# Mutating a nanobody against a phage protein

The target was a phage protein, or possibly one domain of it.

Target sequence: MSDQKIDYFDGIRDHFSQLDTQIIEVPEWGLVGDKAIYCKPFNMLEKQKIFKGATNTDLIVLIDVIIEKALTKDGDKMFNATHILAFKTKADTNVIADVATKIMGTGNKDIEDNKKN

The site was largely helical, with adjoining loops. The binder was a nanobody (VHH), and numbering runs sequentially along each chain rather than by an antibody scheme.

Starting binder: QVQLVESGGGSAQPGGSLRLSCAVSGSTSPPLIMGWFRQAPGKQRELVARIIPKLGYPNYADSVKGRFTISRDNGWNTVYLQSNSLKPEDSAVYYCNVLGQVRPGSPLQQYWGQGTQVTVSS

This is the structural model for those sequences.
């Protein structure tokens, strides 16, 4: 048996990869069934990218949440930066807010099962 | 530091009402988003009601439309959820949530309350 290097990060990666994926249907956009939005909880880089420097009046954060977090069923990014102008000008703001708000709730599903605070 | 404290939970009969309150402390300005989520055992946390100060009109989950009303005080120090016509399926822990910057220059952050239990008898 050869020496085995311990990668102390394996447990960290495994824990994050096992966090639940939320499925969000958006009938207004035809995103239902297999075409629904899939998302995982935020990691720190995503939070920094989206929220650092933003203010209480920066509604663009809602679009940034969707662009960064919305995945296809296969785990690919559903949107990208080229969609920002289209979101600003061609999408219903109430639907954008509803979707972004649902995404931001992802990852708190198991508060009772997670460590006590 | 921002703290959210929910109150007003408890038991109700079907068709009854409860008024949930969320006291928001440590913030000096209206947040970007305020809302209520709920989580029943074995289910994912779901949005119940949301209000965005800059946009005005609140939004609701389909399951509560016409029965629940989100509101707030003039200073955005308290957020309310008036929960009418309660059903057994409304039983859950209800969480207050705020996305906001507490002071100019501070990071925009998400804040959660500890939750308050709502139980509707069957």
């Amino acid at each position: 048996m050869s020496d085995q290097k311990i990668d102390y990060f394996d447990g960290i990666r495994d824990h994050f990869s096992q966090l639940d994926t939320q499925i969000i249907e958006v009938p207004e956009w035809g995103l239902v069934g297999d075409k629904a939005i899939y998302c995982k909880p935020f990691n720190m880089l995503e939070k920094q990218k989206i929220f650092k420097g933003a203010t209480n009046t920066d509604l663009i954060v809602l679009i940034d949440v969707i662009i960064e977090k919305a995945l296809t069923k296969d785990g690919d990014k559903m949107f990208n930066a080229t969609h920002i102008l289209a979101f600003k000008t061609k999408a219903d703001t109430n639907v954008i807010a509803d979707v972004a708000t649902k995404i931001m709730g992802t990852g708190n599903k198991d508060i009772e099962d997670n460590k006590k605070n | 530091q921002v703290q959210l404290v929910e109150s007003g939970g408890g038991s109700a009969q079907p068709g009854g009402s409860l008024r949930l309150s969320c006291a928001v402390s440590g913030s000096t300005s209206p947040p970007l988003i305020m809302g209520w989520f709920r989580q029943a055992p074995g289910k994912q946390r779901e949005l119940v009601a949301r209000i965005i100060p800059k946009l005005g009109y609140p939004n609701y989950a389909d399951s509560v439309k016409g029965r629940f009303t989100i509101s707030r005080d003039n200073g955005w120090n308290t957020v309310y959820l008036q929960s009418n016509s309660l059903k057994p399926e409304d039983s859950a822990v209800y969480y207050c949530n705020v996305l906001g910057q507490v002071r100019p220059g501070s990071p925009l952050q998400q804040y959660w309350g500890q939750g308050t239990q709502v139980t509707v008898s069957s």

Every structure and binding outcome here was computed, and nothing was measured. Each round mutated the current lead, initially the starting binder, and was compared with it.

## Round 1: P30H

Binder P30, in CDR1, hydrogen-bonded through its backbone to target N56. Adding P30H was predicted to weaken binding, and it was dropped. H30 only grazed target T57, the pose shifted, and binder S29 and L32 also lost N56. Proline's rigidity may have helped position the loop.

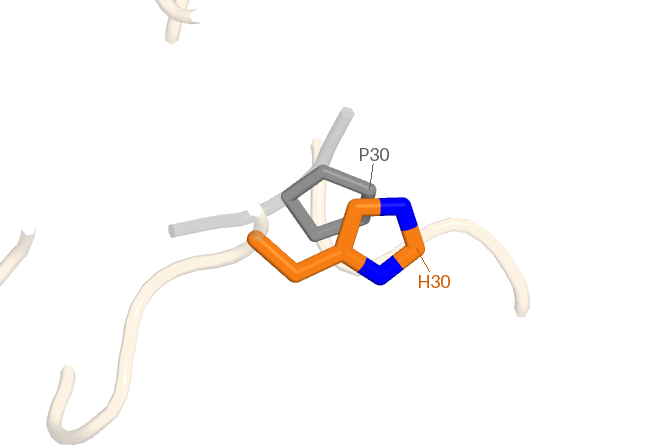
Close-up of P30H, with no target residue near enough to draw; close-ups show old side chains in gray, new ones in orange and target residues in blue. Dashes in these pictures mark polar contacts in a single prediction; some don't hold up in repeat predictions, and the text doesn't count them.

## Round 2: R50Y

Binder R50, in CDR2, lay against target A97 and T101. The predicted effect of R50Y was favorable, and it became the current lead. Y50 kept those contacts and hydrogen-bonded to both the side chain and backbone of target D98, while binder Y57 gained a hydrogen bond to target N94. Tyrosine probably suited this helix by pairing a flat packing surface with a hydroxyl.

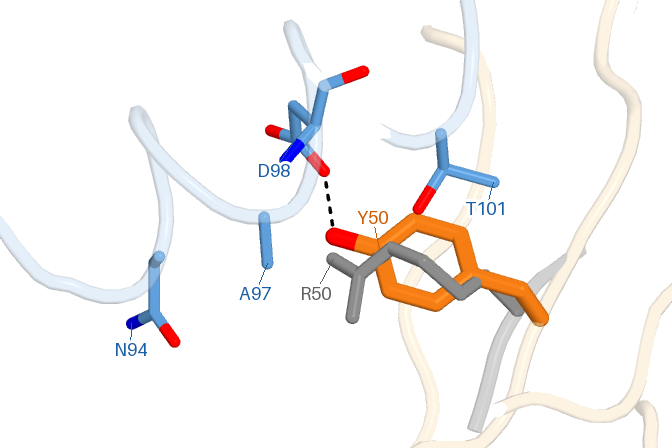
R50Y beside target N94, A97, D98 and T101.

## Round 3: P30Y/Y57L

Binder P30 held its backbone bond to target N56, and Y57, in CDR2, touched and hydrogen-bonded to target N94. In the P30Y/Y57L variant, modelled binding was weaker than in the current lead. Y30 kept the backbone bond, but L57 found no stable partner. Losing N94 was a plausible cost, though neither mutation was tested alone.

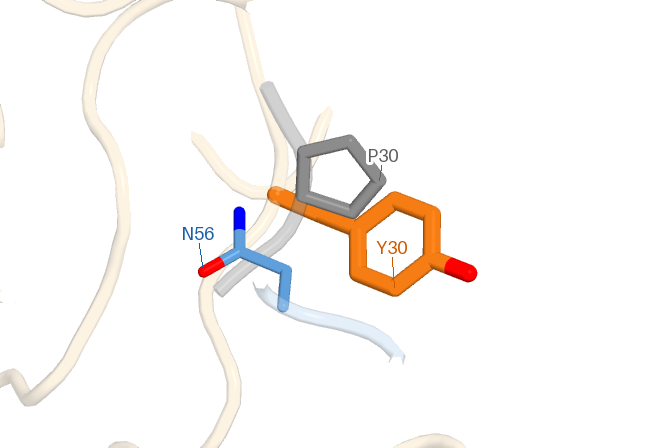
P30Y beside target N56.

## Round 4: L32Q

Binder L32, in CDR1, rested on target N56 and V61. Adding L32Q was predicted to make binding much weaker. Q32 touched target T57 instead, and binder P30 and Q101 lost hydrogen bonds to N56. A polar amide likely made a poor substitute for leucine against the hydrophobic V61.

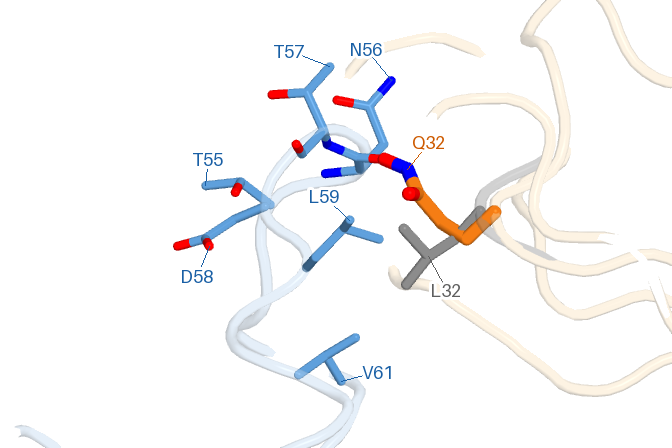
L32Q with target T55, N56, T57, D58, L59 and V61.

## Round 5: K54E/L108F

Binder K54, in CDR2, touched target T57, and L108, in CDR3, sat against target F51, A54, T55 and V61. The computed effect of K54E/L108F was strongly detrimental. E54 only brushed the target, while F108 left F51 and V61 to lie along A54, N56 and T57. Binder P30 and Q101 again lost hydrogen bonds to N56. The pair may have unseated the loops from this patch.

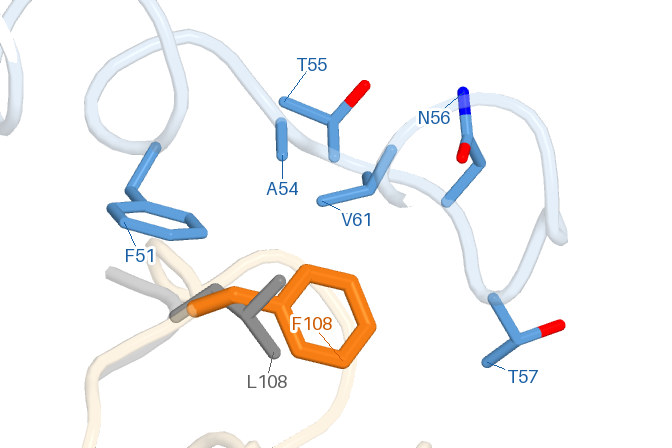
L108F with target F51, A54, T55, N56, T57 and V61.

## Round 6: L32F/K54E

Binder L32 contacted target N56 and V61, and K54 contacted target T57. The L32F/K54E variant was predicted to bind more weakly than the current lead. F32 spread over target D58, L59, V61 and L62, and E54 met L59. Position 32 no longer touched N56, and binder Q101 lost its bond to the N56 backbone, which may have outweighed the added hydrophobic contact.

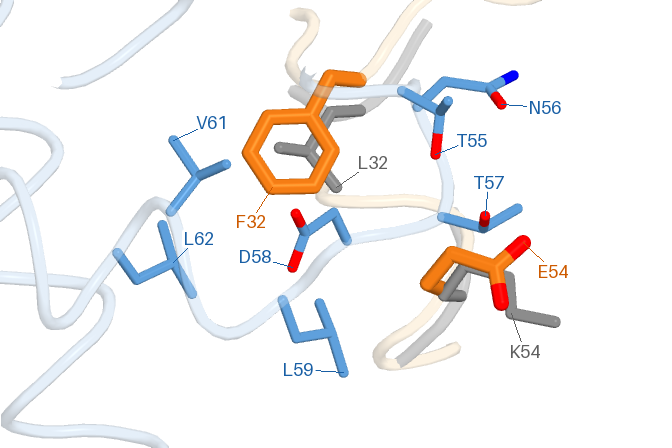
L32F/K54E with target T55, N56, T57, D58, L59, V61 and L62.

## Round 7: S29M/Y50R

Binder S29, in CDR1, skimmed target N56, while Y50 covered target A97 and T101 and hydrogen-bonded to D98. Adding S29M/Y50R was expected to weaken binding greatly. M29 touched target T55 and N56, and R50 formed a salt bridge with D98. However, the pose shifted, and binder framework residues F37 and L47 came off T101. Reversing round 2 probably explained part of the loss.

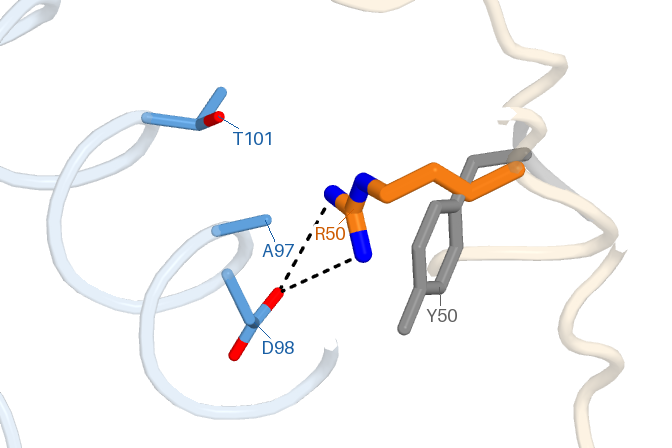
Y50R with target A97, D98 and T101, the old binder laid onto the new pose.

## Round 8: Y57N/L108Y

Binder Y57 hydrogen-bonded to target N94, and L108 lay on target F51, A54, T55 and V61. The predicted effect of Y57N/L108Y was highly unfavorable. N57 made no lasting contact, Y108 touched only target A54 and D58, and binder P30 and Q101 lost hydrogen bonds to N56. Asparagine may have been too short, and the tyrosine hydroxyl unsuited to a hydrophobic patch.

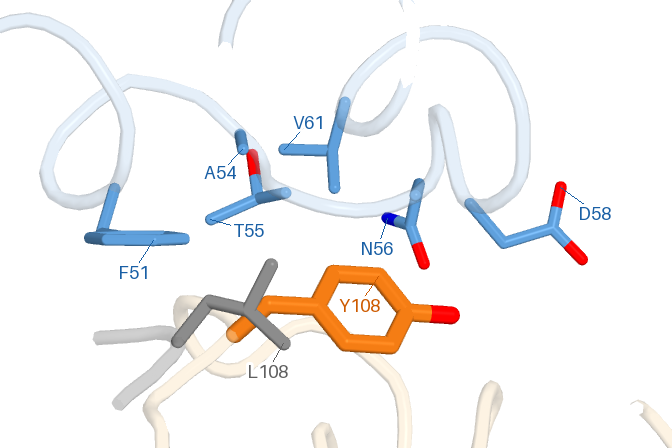
L108Y with target F51, A54, T55, N56, D58 and V61.

## Round 9: Y50R/Y57A

Binder Y50 and Y57 hydrogen-bonded to target D98 and N94, respectively. In the Y50R/Y57A variant, predicted binding was weaker than in the current lead. R50 made a salt bridge to D98 and a hydrogen bond to target T101, but A57 was out of steady contact. As in round 7, binder F37 and L47 left T101, suggesting that charge pairing did not make up for lost packing.

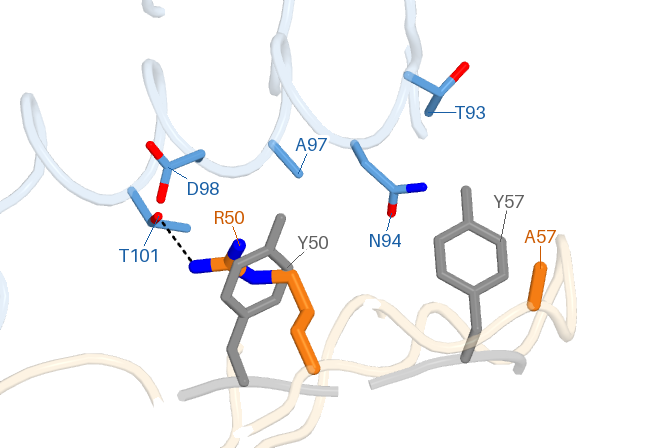
Y50R/Y57A with target T93, N94, A97, D98 and T101.

## Round 10: I33Q

Binder I33, in CDR1, leaned on target M104. Adding I33Q was predicted to make binding far weaker. Q33 hydrogen-bonded to target T101 but left M104, and binder Y50 lost its bond to the side chain of target D98. The new polar contact apparently did not repay putting an amide in a nonpolar spot and disturbing Y50.

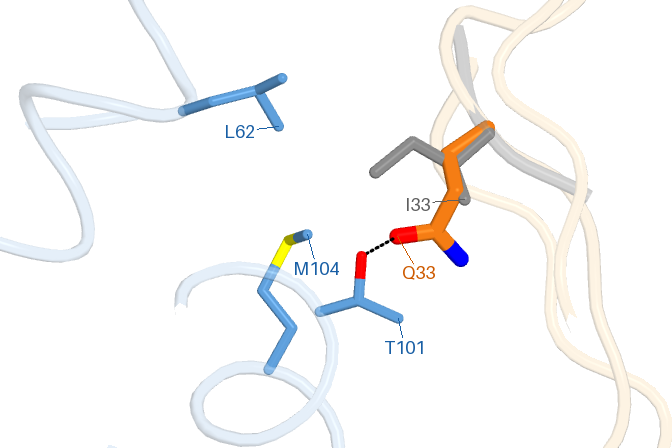
I33Q with target L62, T101 and M104.

## Round 11: L99M

Binder L99, in CDR3, nestled against target F51 and M104. The computed effect of L99M was roughly neutral, so the current lead kept leucine. M99 held the same partners, and binder Q101 gained a hydrogen bond to the backbone of target A54. A flexible hydrophobic chain of similar size seemed to serve equally well.

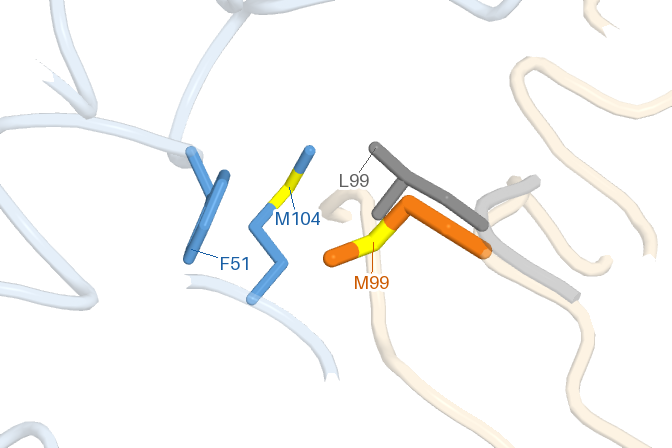
L99M with target F51 and M104.

## Round 12: P31W/L99I

Binder P31, in CDR1, grazed target N56, and L99 touched target F51 and M104. The P31W/L99I variant had much weaker modelled binding than the current lead. W31 still only grazed N56, I99 lost F51, and binder Q110 stopped packing against M104. Isoleucine's branch near the backbone may have limited its reach, though replacing proline could also have altered CDR1.

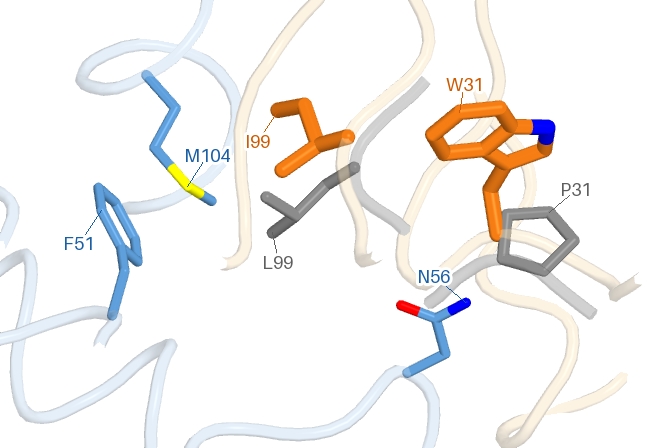
P31W/L99I with target F51, N56 and M104.

## Round 13: Y50K/Q101S

Binder Y50 hydrogen-bonded to target D98, while Q101, in CDR3, touched target T55 and bonded to the N56 backbone. Adding Y50K/Q101S was expected to weaken binding sharply. K50 kept contact with target A97 and T101 and formed a salt bridge with D98. S101 lost T55 and bonded to N56 through its own backbone. The missing ring, the shorter side chain or both could have been responsible.

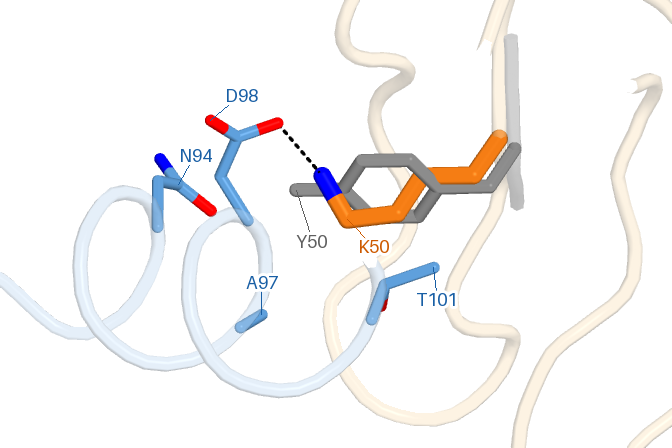
Y50K with target N94, A97, D98 and T101.

## Round 14: P30Q/I52Y

Binder P30 made its backbone bond to target N56, and I52, in CDR2, lightly touched target L59, L62 and A97. The predicted effect of P30Q/I52Y was detrimental. The binder took a different pose, with Q30 lacking steady contact and Y52 against target F51, V61 and M104. The larger ring may not have fitted the earlier arrangement, or losing proline may have loosened it.

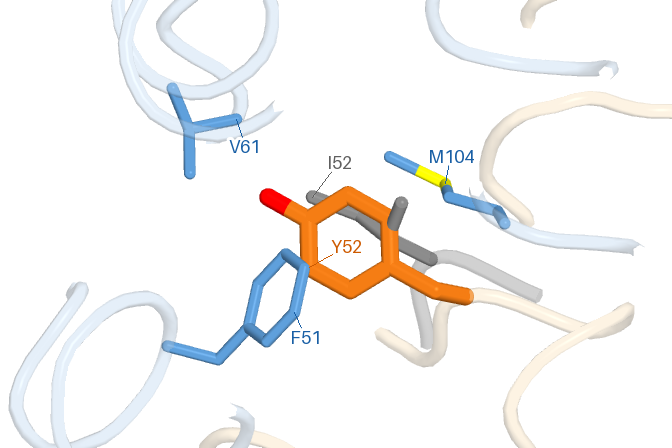
I52Y with target F51, V61 and M104, the old binder laid onto the new pose.

## Round 15: Y50M/Y57F

Binder Y50 hydrogen-bonded to target D98, and Y57 to target N94. In the Y50M/Y57F variant, computed binding was far weaker than in the current lead. M50 kept target A97 and T101 but lost D98, and F57 touched N94 without a hydrogen bond. Neither replacement had a hydroxyl, suggesting that hydrophobic contact alone was insufficient along this polar stretch.

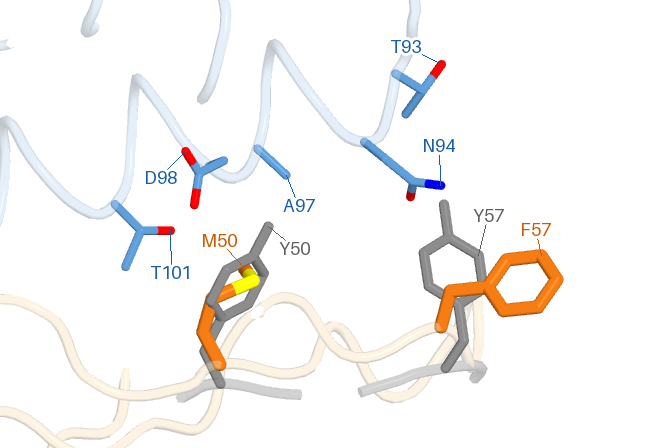
Y50M/Y57F with target T93, N94, A97, D98 and T101.

## Round 16: L32F/L108F

Binder L32 touched target N56 and V61, and L108 touched target F51, A54, T55 and V61. Adding L32F/L108F was predicted to tighten binding, and both joined Y50 in the current lead. F32 kept its partners and added target D58, L59 and L62, while F108 kept all of leucine's. Each mutation had fared poorly alongside K54E. Together, the rings may have filled the patch around V61 without displacing N56.

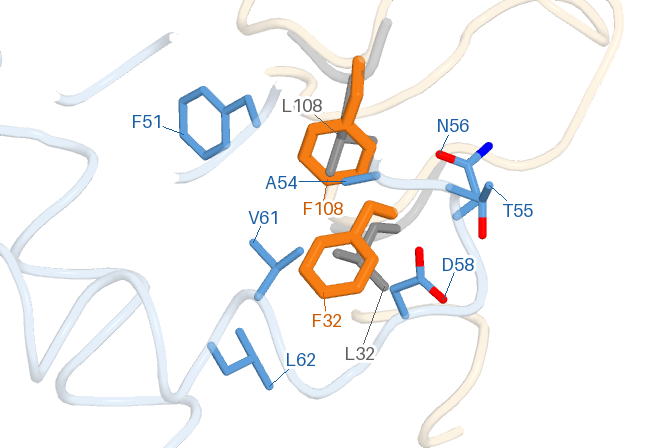
L32F/L108F with target F51, A54, T55, N56, D58, V61 and L62.

## Round 17: I33L/K54E

Binder I33 touched target M104, and K54 now touched target L59. The computed effect of I33L/K54E was favorable, and the pair was carried forward. L33 moved to target T101, and E54 lay against target T57 and L59. Binder F32 lost target D58, and Q101 lost target T55 and its side-chain bond to N56. These contacts did not readily explain the gain, and neither mutation could be credited alone.

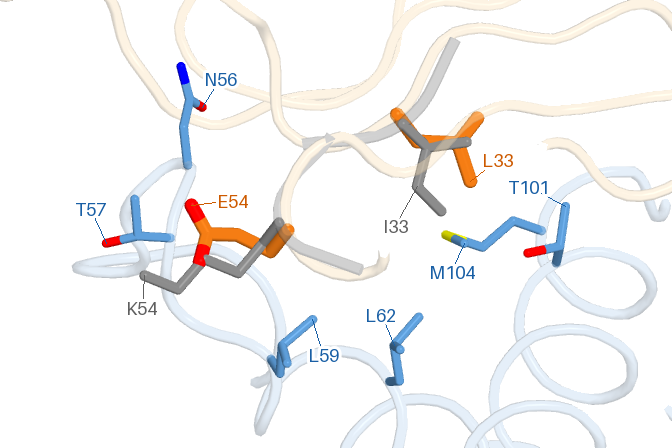
I33L/K54E with target N56, T57, L59, L62, T101 and M104.

## The final design

The best design came from round 17 and carried L32F/I33L/R50Y/K54E/L108F. It was predicted to bind far better than the starting binder, with a confidently modelled interface.

Final binder: QVQLVESGGGSAQPGGSLRLSCAVSGSTSPPFLMGWFRQAPGKQRELVAYIIPELGYPNYADSVKGRFTISRDNGWNTVYLQSNSLKPEDSAVYYCNVLGQVRPGSPFQQYWGQGTQVTVSS

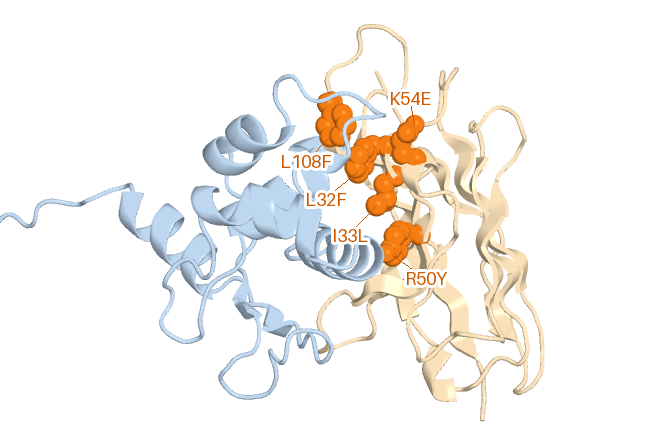
The final complex, with the target pale blue, the binder pale orange and side chains that differ from the start as orange spheres.

## What this target wants from a binder

The predictions favored tyrosine at binder position 50, covering target A97 and T101 and hydrogen-bonding to D98, with framework F37 and L47 also resting on T101. Variants with arginine, lysine or methionine at 50 fared worse, even when a salt bridge formed.

Target F51, L59, V61, L62 and M104 favored hydrophobic partners: phenylalanines introduced together at binder 32 and 108, and leucine or methionine at 99. Leucine at 33 and glutamate at 54 helped as a pair once both phenylalanines were present.

The predictions also favored keeping binder P30 and Q101, whose backbones bonded to target N56. Every variant replacing binder Y57 did worse, although it was never changed alone and was not among the final contacts. They argued against glutamine at 32 or 33 and, less certainly, against isoleucine at 99 and tyrosine at 52 or 108.